# Designing a minibinder for a Sphingobium DUF6894 protein

The target was the DUF6894 domain-containing protein from Sphingobium sp. ba1.

Target sequence: MPRYHLNLFNSADTYDEDGRDFEDLAAAKEEAIRSSRDLMAEHVKAGEPIDLGHRIEVADDEGKVLATIDFRELITITDSKAAAA

Starting binder: SEEIKEAVRDIFRQINEAGDDIEKIEKAANELLKLLKISPLSPAQIEKKEDELKYYLELFKKSGSEEFAKELKKYMGDVLSEIYFFAVIKERQ

Here is the predicted structure of the unmutated complex.
Amino acid sequence: MPRYHLNLFNSADTYDEDGRDFEDLAAAKEEAIRSSRDLMAEHVKAGEPIDLGHRIEVADDEGKVLATIDFRELITITDSKAAAA
Amino acid sequence: SEEIKEAVRDIFRQINEAGDDIEKIEKAANELLKLLKISPLSPAQIEKKEDELKYYLELFKKSGSEEFAKELKKYMGDVLSEIYFFAVIKERQ
Repeated sequence: MPRYHLNLFNSADTYDEDGRDFEDLAAAKEEAIRSSRDLMAEHVKAGEPIDLGHRIEVADDEGKVLATIDFRELITITDSKAAAA
Repeated sequence: SEEIKEAVRDIFRQINEAGDDIEKIEKAANELLKLLKISPLSPAQIEKKEDELKYYLELFKKSGSEEFAKELKKYMGDVLSEIYFFAVIKERQ
């Protein structure tokens, strides 16, 4: 199984140094999305802010970035009272 | 890893409840330092985050300022997010 590194970029910036095996890139992206949403849900539960500027980079063993997943892309917030400008 | 995820949740709650209280923020920071030691992060990442957390904590303790409290709590939240994210990923392997 190919190995991918799911690197989370926030003020702490932690690289997934060992990497993780996935069937393919789509599977790695799916996990990154799921885990990011789980994390954001925990922020909501705790009353802590969600920073939409955070992102995941999915990279191969050579460090080539194969996909970027921005936190702002993973949630949709609507306001039923907001007027279209 | 449920233990790690629950510890993350607990420290998030401590940060949210602490406001600008120096003693409560320091308590949460010390618990985060303990959690880092058993976290799924690499030894190099653990050391880097411990050093940075201790630095932010000392700045806050010296000043007591609301601005340093905000900076420290933001950094703590980001470290907790890293620990949680990698704990979730590790479970799925």

All structures and binding effects here are model predictions, so experiments might show something different.

## The target's loops

After trial 1, K74→I, the binder was predicted to bind tighter, and it became the template, the best design so far. The lysine, in the binder's helix 4, had only grazed target S11 and D51, and isoleucine grazed just S11. Binder E82 also lost its hydrogen bond to target N10, so the contacts did not explain the gain.

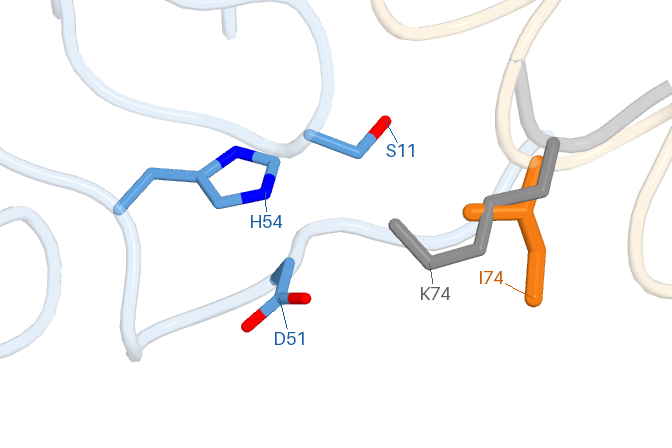
K74→I near target S11, D51 and H54, with the old side chain gray, the new one orange and target residues blue. In every panel, a dashed line is a polar contact in that particular model; the text goes by what most predictions agree on, which may be fewer bonds.

When trial 2 introduced K49→R in helix 3, predicted binding weakened, and the template stood. The lysine had hydrogen-bonded to target T14 and the backbone of A12. Arginine preserved these bonds and also reached the D13 backbone, but binder Q45 and E82 lost packing against the same loop. The bulkier group may have unsettled its neighbors.

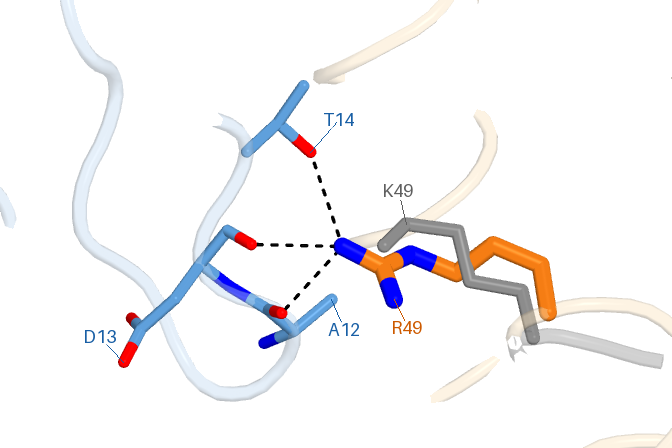
K49→R beside target A12, D13 and T14.

The computed effect of Q45→A + Y75→N, trial 3, was a large drop from the template, and both were discarded. Binder Q45 had rested on target T14, and Y75 on S11 and A12. Alanine only brushed target E17, and asparagine found no lasting partner. Smaller side chains probably left the loop poorly supported, though their effects could not be separated.

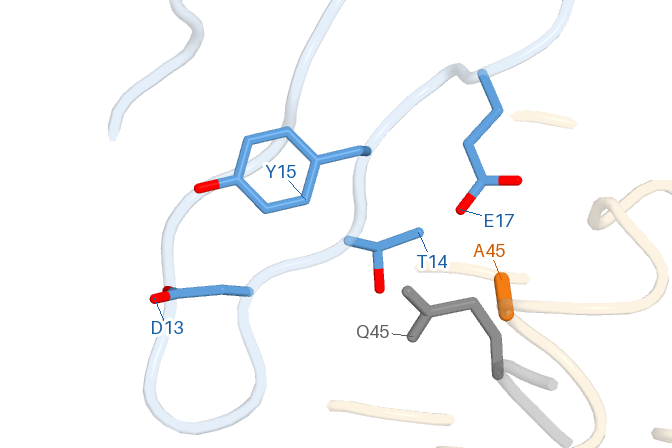
Q45→A with target D13, T14, Y15 and E17.

With I15→K + I74→H in trial 4, modelled affinity slipped, and neither was kept. In helix 1, lysine turned a glancing contact with target E48 into a salt bridge, while histidine remained as peripheral as isoleucine. Meanwhile binder Y84 lost its hold on target D38. A new charge pair did not guarantee a better interface.

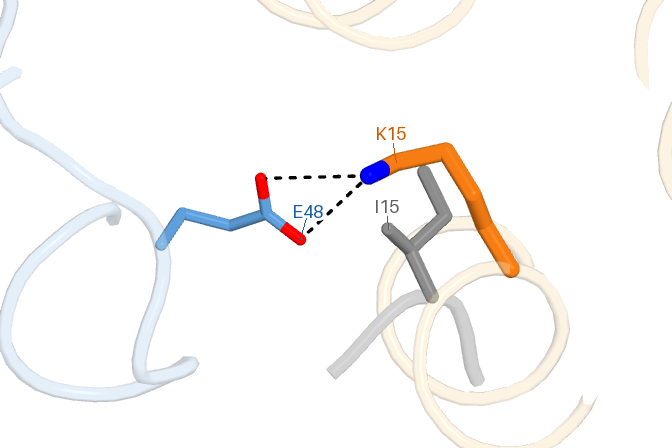
I15→K beside target E48.

## The binder's helix 4

For D78→L in trial 5, the predicted outcome against the template was a heavy loss. Binder D78 had packed against target N10 and S11, hydrogen-bonding to the side chain and backbone of S11 and, through its own backbone, to N10. Leucine's side chain cannot form hydrogen bonds, which may explain why no reliable binding arrangement emerged. The aspartate stayed.

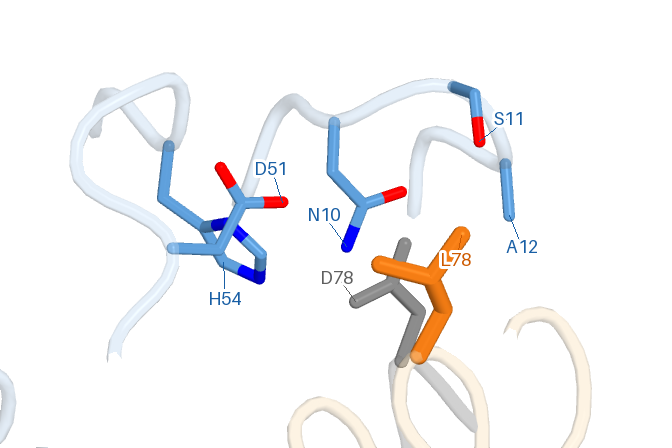
D78→L with target N10, S11, A12, D51 and H54.

After trial 6, D78→E, the binder was expected to bind far more loosely, and the template was retained. Glutamate kept the charge and still touched target N10, but it lost the aspartate's hydrogen bonds and lay near the like-charged target D51. One extra methylene was apparently too much, suggesting that reach mattered here as well as chemistry.

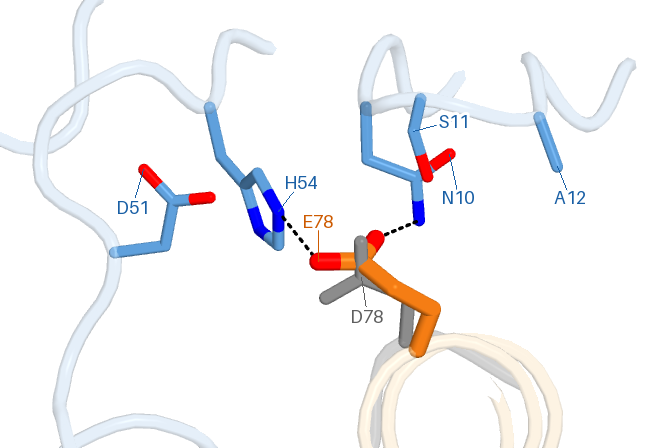
D78→E amid target N10, S11, A12, D51 and H54.

Introducing Y84→K in trial 7 weakened predicted binding greatly, so tyrosine remained. Its ring had lain on D38, L39 and E42 of the target's helix, with a hydrogen bond to D38. Lysine instead touched target L39 and H43 and paired with E48, while binder R9 lost its salt bridge to target E42. A flexible cation seemed a poor substitute for a broad ring, even on an acidic surface.

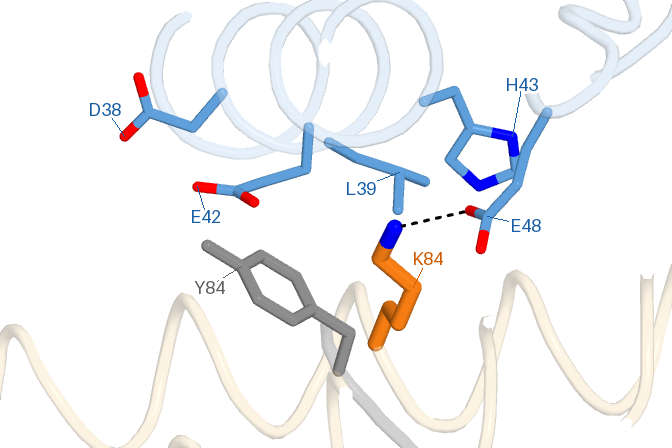
Y84→K with target D38, L39, E42, H43 and E48.

In trial 8, K49→G + D78→G sharply reduced computed binding relative to the template and was dropped. Both binder side chains had hydrogen-bonded to the target's N10–T14 stretch, and without them the binder could not be placed with confidence. Glycine also tends to destabilize helices, which may have compounded the damage.

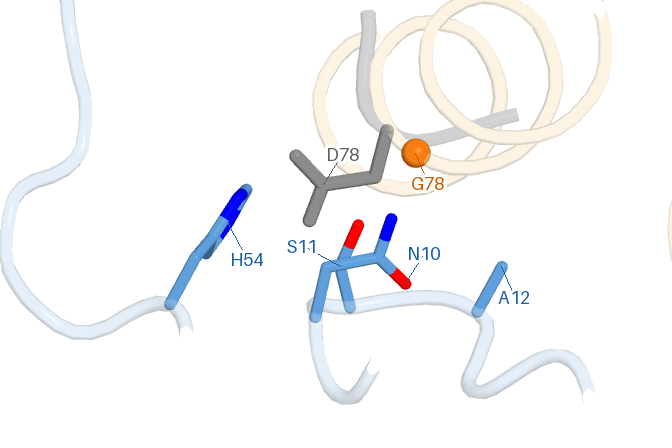
D78→G near target N10, S11, A12 and H54.

With S81→L + E82→Y in trial 9, predicted affinity fell steeply, and the template stood. Binder S81 had touched target L39 and hydrogen-bonded to H43, while E82 had packed on target L8, N10 and T14 and bonded to D13 and T14. No dependable complex was obtained. Bulky, less polar residues may not have fitted here, but either could have been responsible.

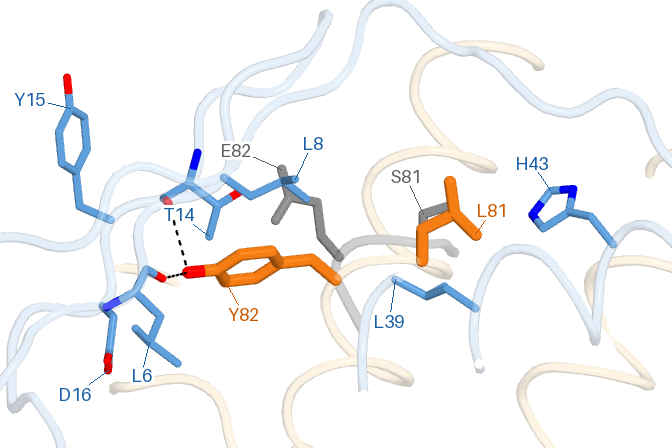
S81→L + E82→Y with target L6, L8, T14, Y15, D16, L39 and H43.

The modelled result of trial 10, D78→S + Q93→L, was a large loss, and the pair was set aside. Serine retained hydrogen bonds to target N10 and S11 but lost the packing and the bond to the S11 backbone. At the binder's C-terminus, leucine lay on target R20 as glutamine had. Serine was therefore the likelier cause, although it was not tested alone.

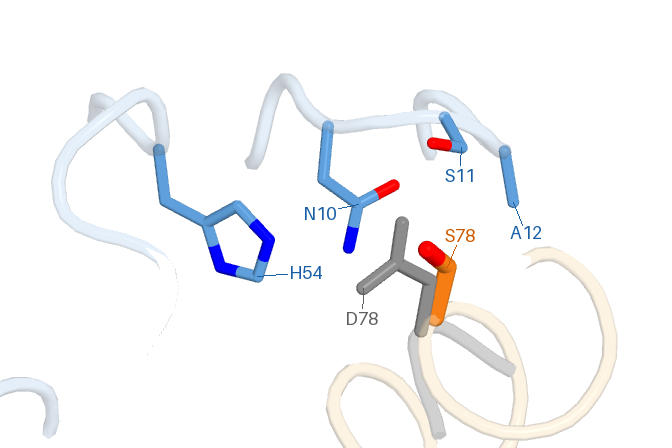
D78→S beside target N10, S11, A12 and H54.

After R9→Q + E82→R, trial 11, the binder was predicted to bind much more weakly, leaving the template unchanged. In helix 1, glutamine traded the salt bridge to target E42 for a hydrogen bond. Arginine at 82 bonded to target L8, N10, A12 and T14, but binder K49 and Y75 lost contacts with A12. Either the missing charge pair or crowding at the loop could have outweighed the new bonds.

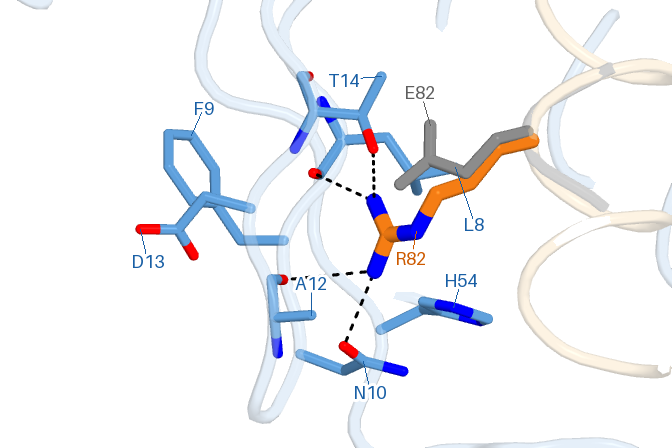
E82→R with target L8, F9, N10, A12, D13, T14 and H54.

## The target's strands and helix

When trial 12 introduced I89→M, predicted binding improved, and this design became the template. Isoleucine, near the end of helix 4, had packed on target L6 and R20. Methionine kept both, reached target E31 and added a backbone hydrogen bond to R20. Binder F85, F86 and V88 also gained packing, suggesting that the longer, unbranched side chain let the helix settle more fully.

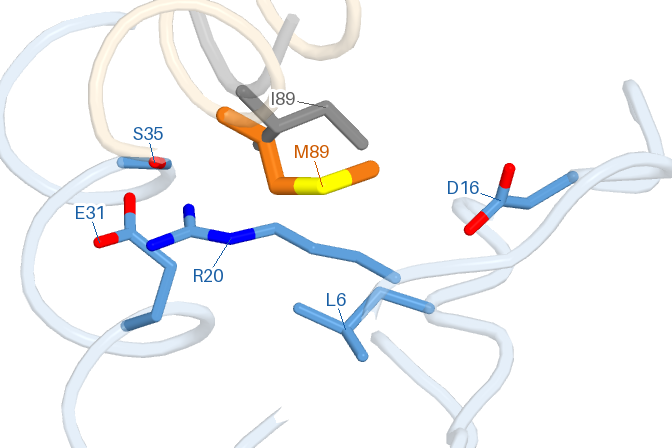
I89→M with target L6, D16, R20, E31 and S35.

The computed effect of D78→N + F85→Y in trial 13 was a severe decline from the new template, and neither was adopted. Binder F85 had sat among target L6, L8, S35, S36 and I56, a largely nonpolar pocket where an added hydroxyl might fit poorly. Asparagine removed the charge facing target S11. Either change could explain why the binder's placement became uncertain.

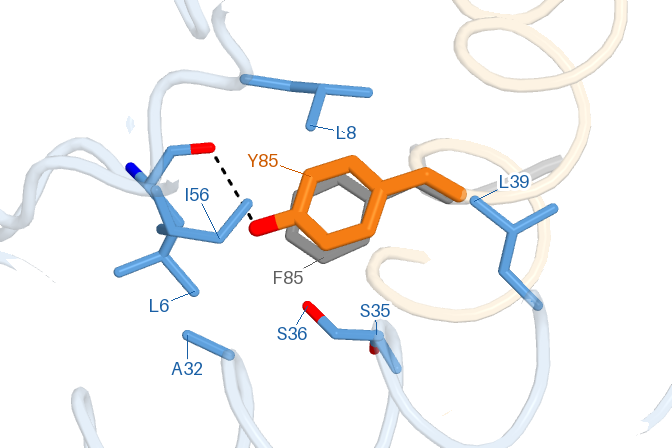
F85→Y among target L6, L8, A32, S35, S36, L39 and I56.

With S81→D + E82→N in trial 14, modelled affinity climbed, and both entered the template. Aspartate kept serine's contacts with target L39 and H43, and its charge may have suited the histidine. The shorter asparagine still packed on target L8 and T14, but exchanged glutamate's bonds to the D13 and T14 backbone for bonds to N10, T14 and the A12 backbone. Compact polar groups appeared to fit, though the credit belonged to the pair.

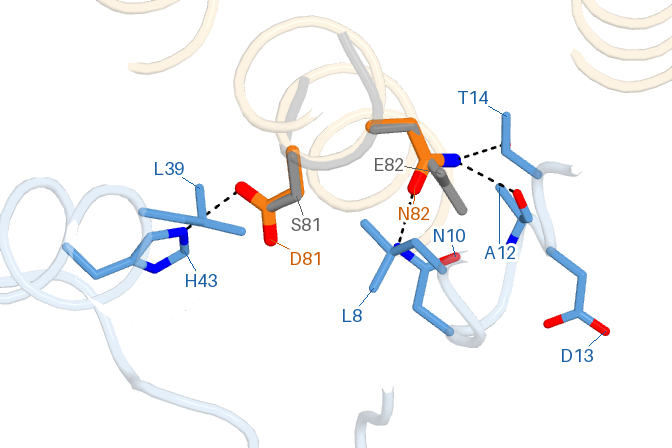
S81→D + E82→N with target L8, N10, A12, D13, T14, L39 and H43.

## The binder's helix 3

For Q45→L, trial 15, the predicted outcome was a large loss, so glutamine stayed. In this template, binder Q45 packed on target T14 and Y15 and hydrogen-bonded to E17 and the Y15 backbone. Leucine merely rested against E17, presumably because it lacked an amide to meet the loop's polar groups.

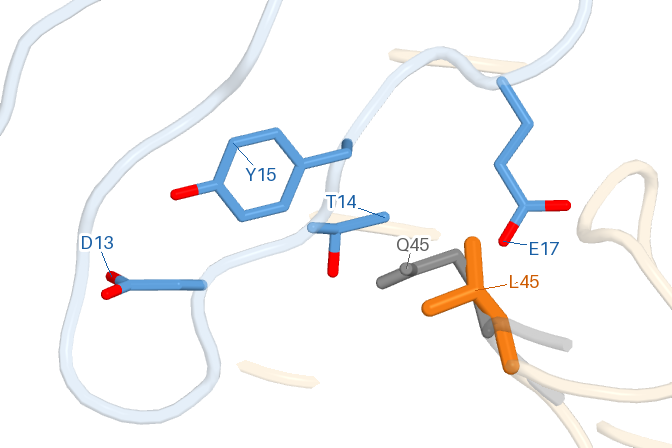
Q45→L beside target D13, T14, Y15 and E17.

After Q45→N in trial 16, the binder was expected to bind more loosely, and the template was kept. Asparagine preserved the packing on target T14 and the bond to the Y15 backbone, but lost the E17 bond and the Y15 packing. The milder penalty than leucine's suggested that both the amide and its reach mattered.

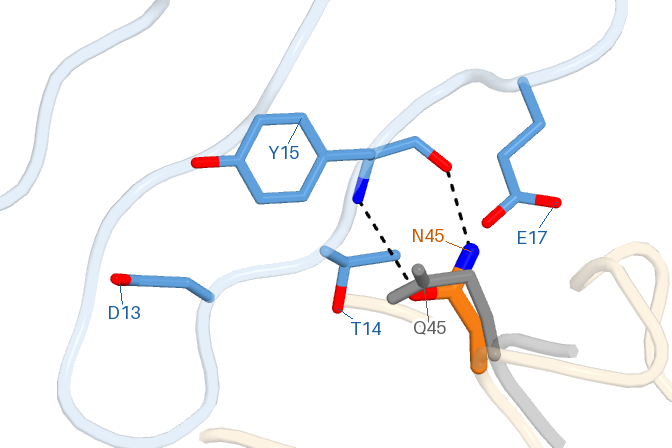
Q45→N with target D13, T14, Y15 and E17.

## What the target wanted

The best design came from trial 14 and carried K74→I + S81→D + E82→N + I89→M. Its predicted binding was far better than the starting binder's, and its interface was modelled with confidence.

Final binder: SEEIKEAVRDIFRQINEAGDDIEKIEKAANELLKLLKISPLSPAQIEKKEDELKYYLELFKKSGSEEFAKELKIYMGDVLDNIYFFAVMKERQ

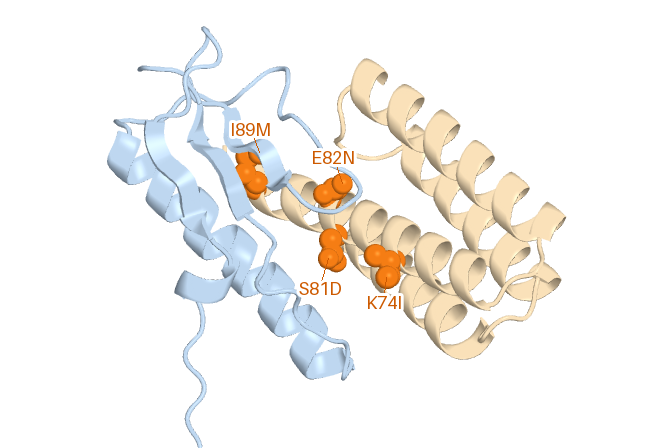
The final complex, with the target pale blue, the binder pale orange and side chains that differ from the start as orange spheres.

At the target's N10–E17 loop, the predictions favored polar side chains of the right length: binder Q45, K49 and especially D78, where every design with a replacement fared far worse. They also favored binder D81 and N82 together, facing target H43 and the loop.

Across the target's strands and helix, the favored design offered larger packing groups: binder F85 in the pocket, Y84 along the helix and methionine at 89. Binder Y75 covered target A12, and R9 paired with target E42, although these and F85 were never replaced alone. At peripheral position 74, isoleucine was preferred to lysine for unclear reasons.

The predictions argued against leucine at 45 or 78, longer residues at 49 or 78, lysine at 84, and adding a salt bridge or hydrogen bond at the expense of neighboring contacts.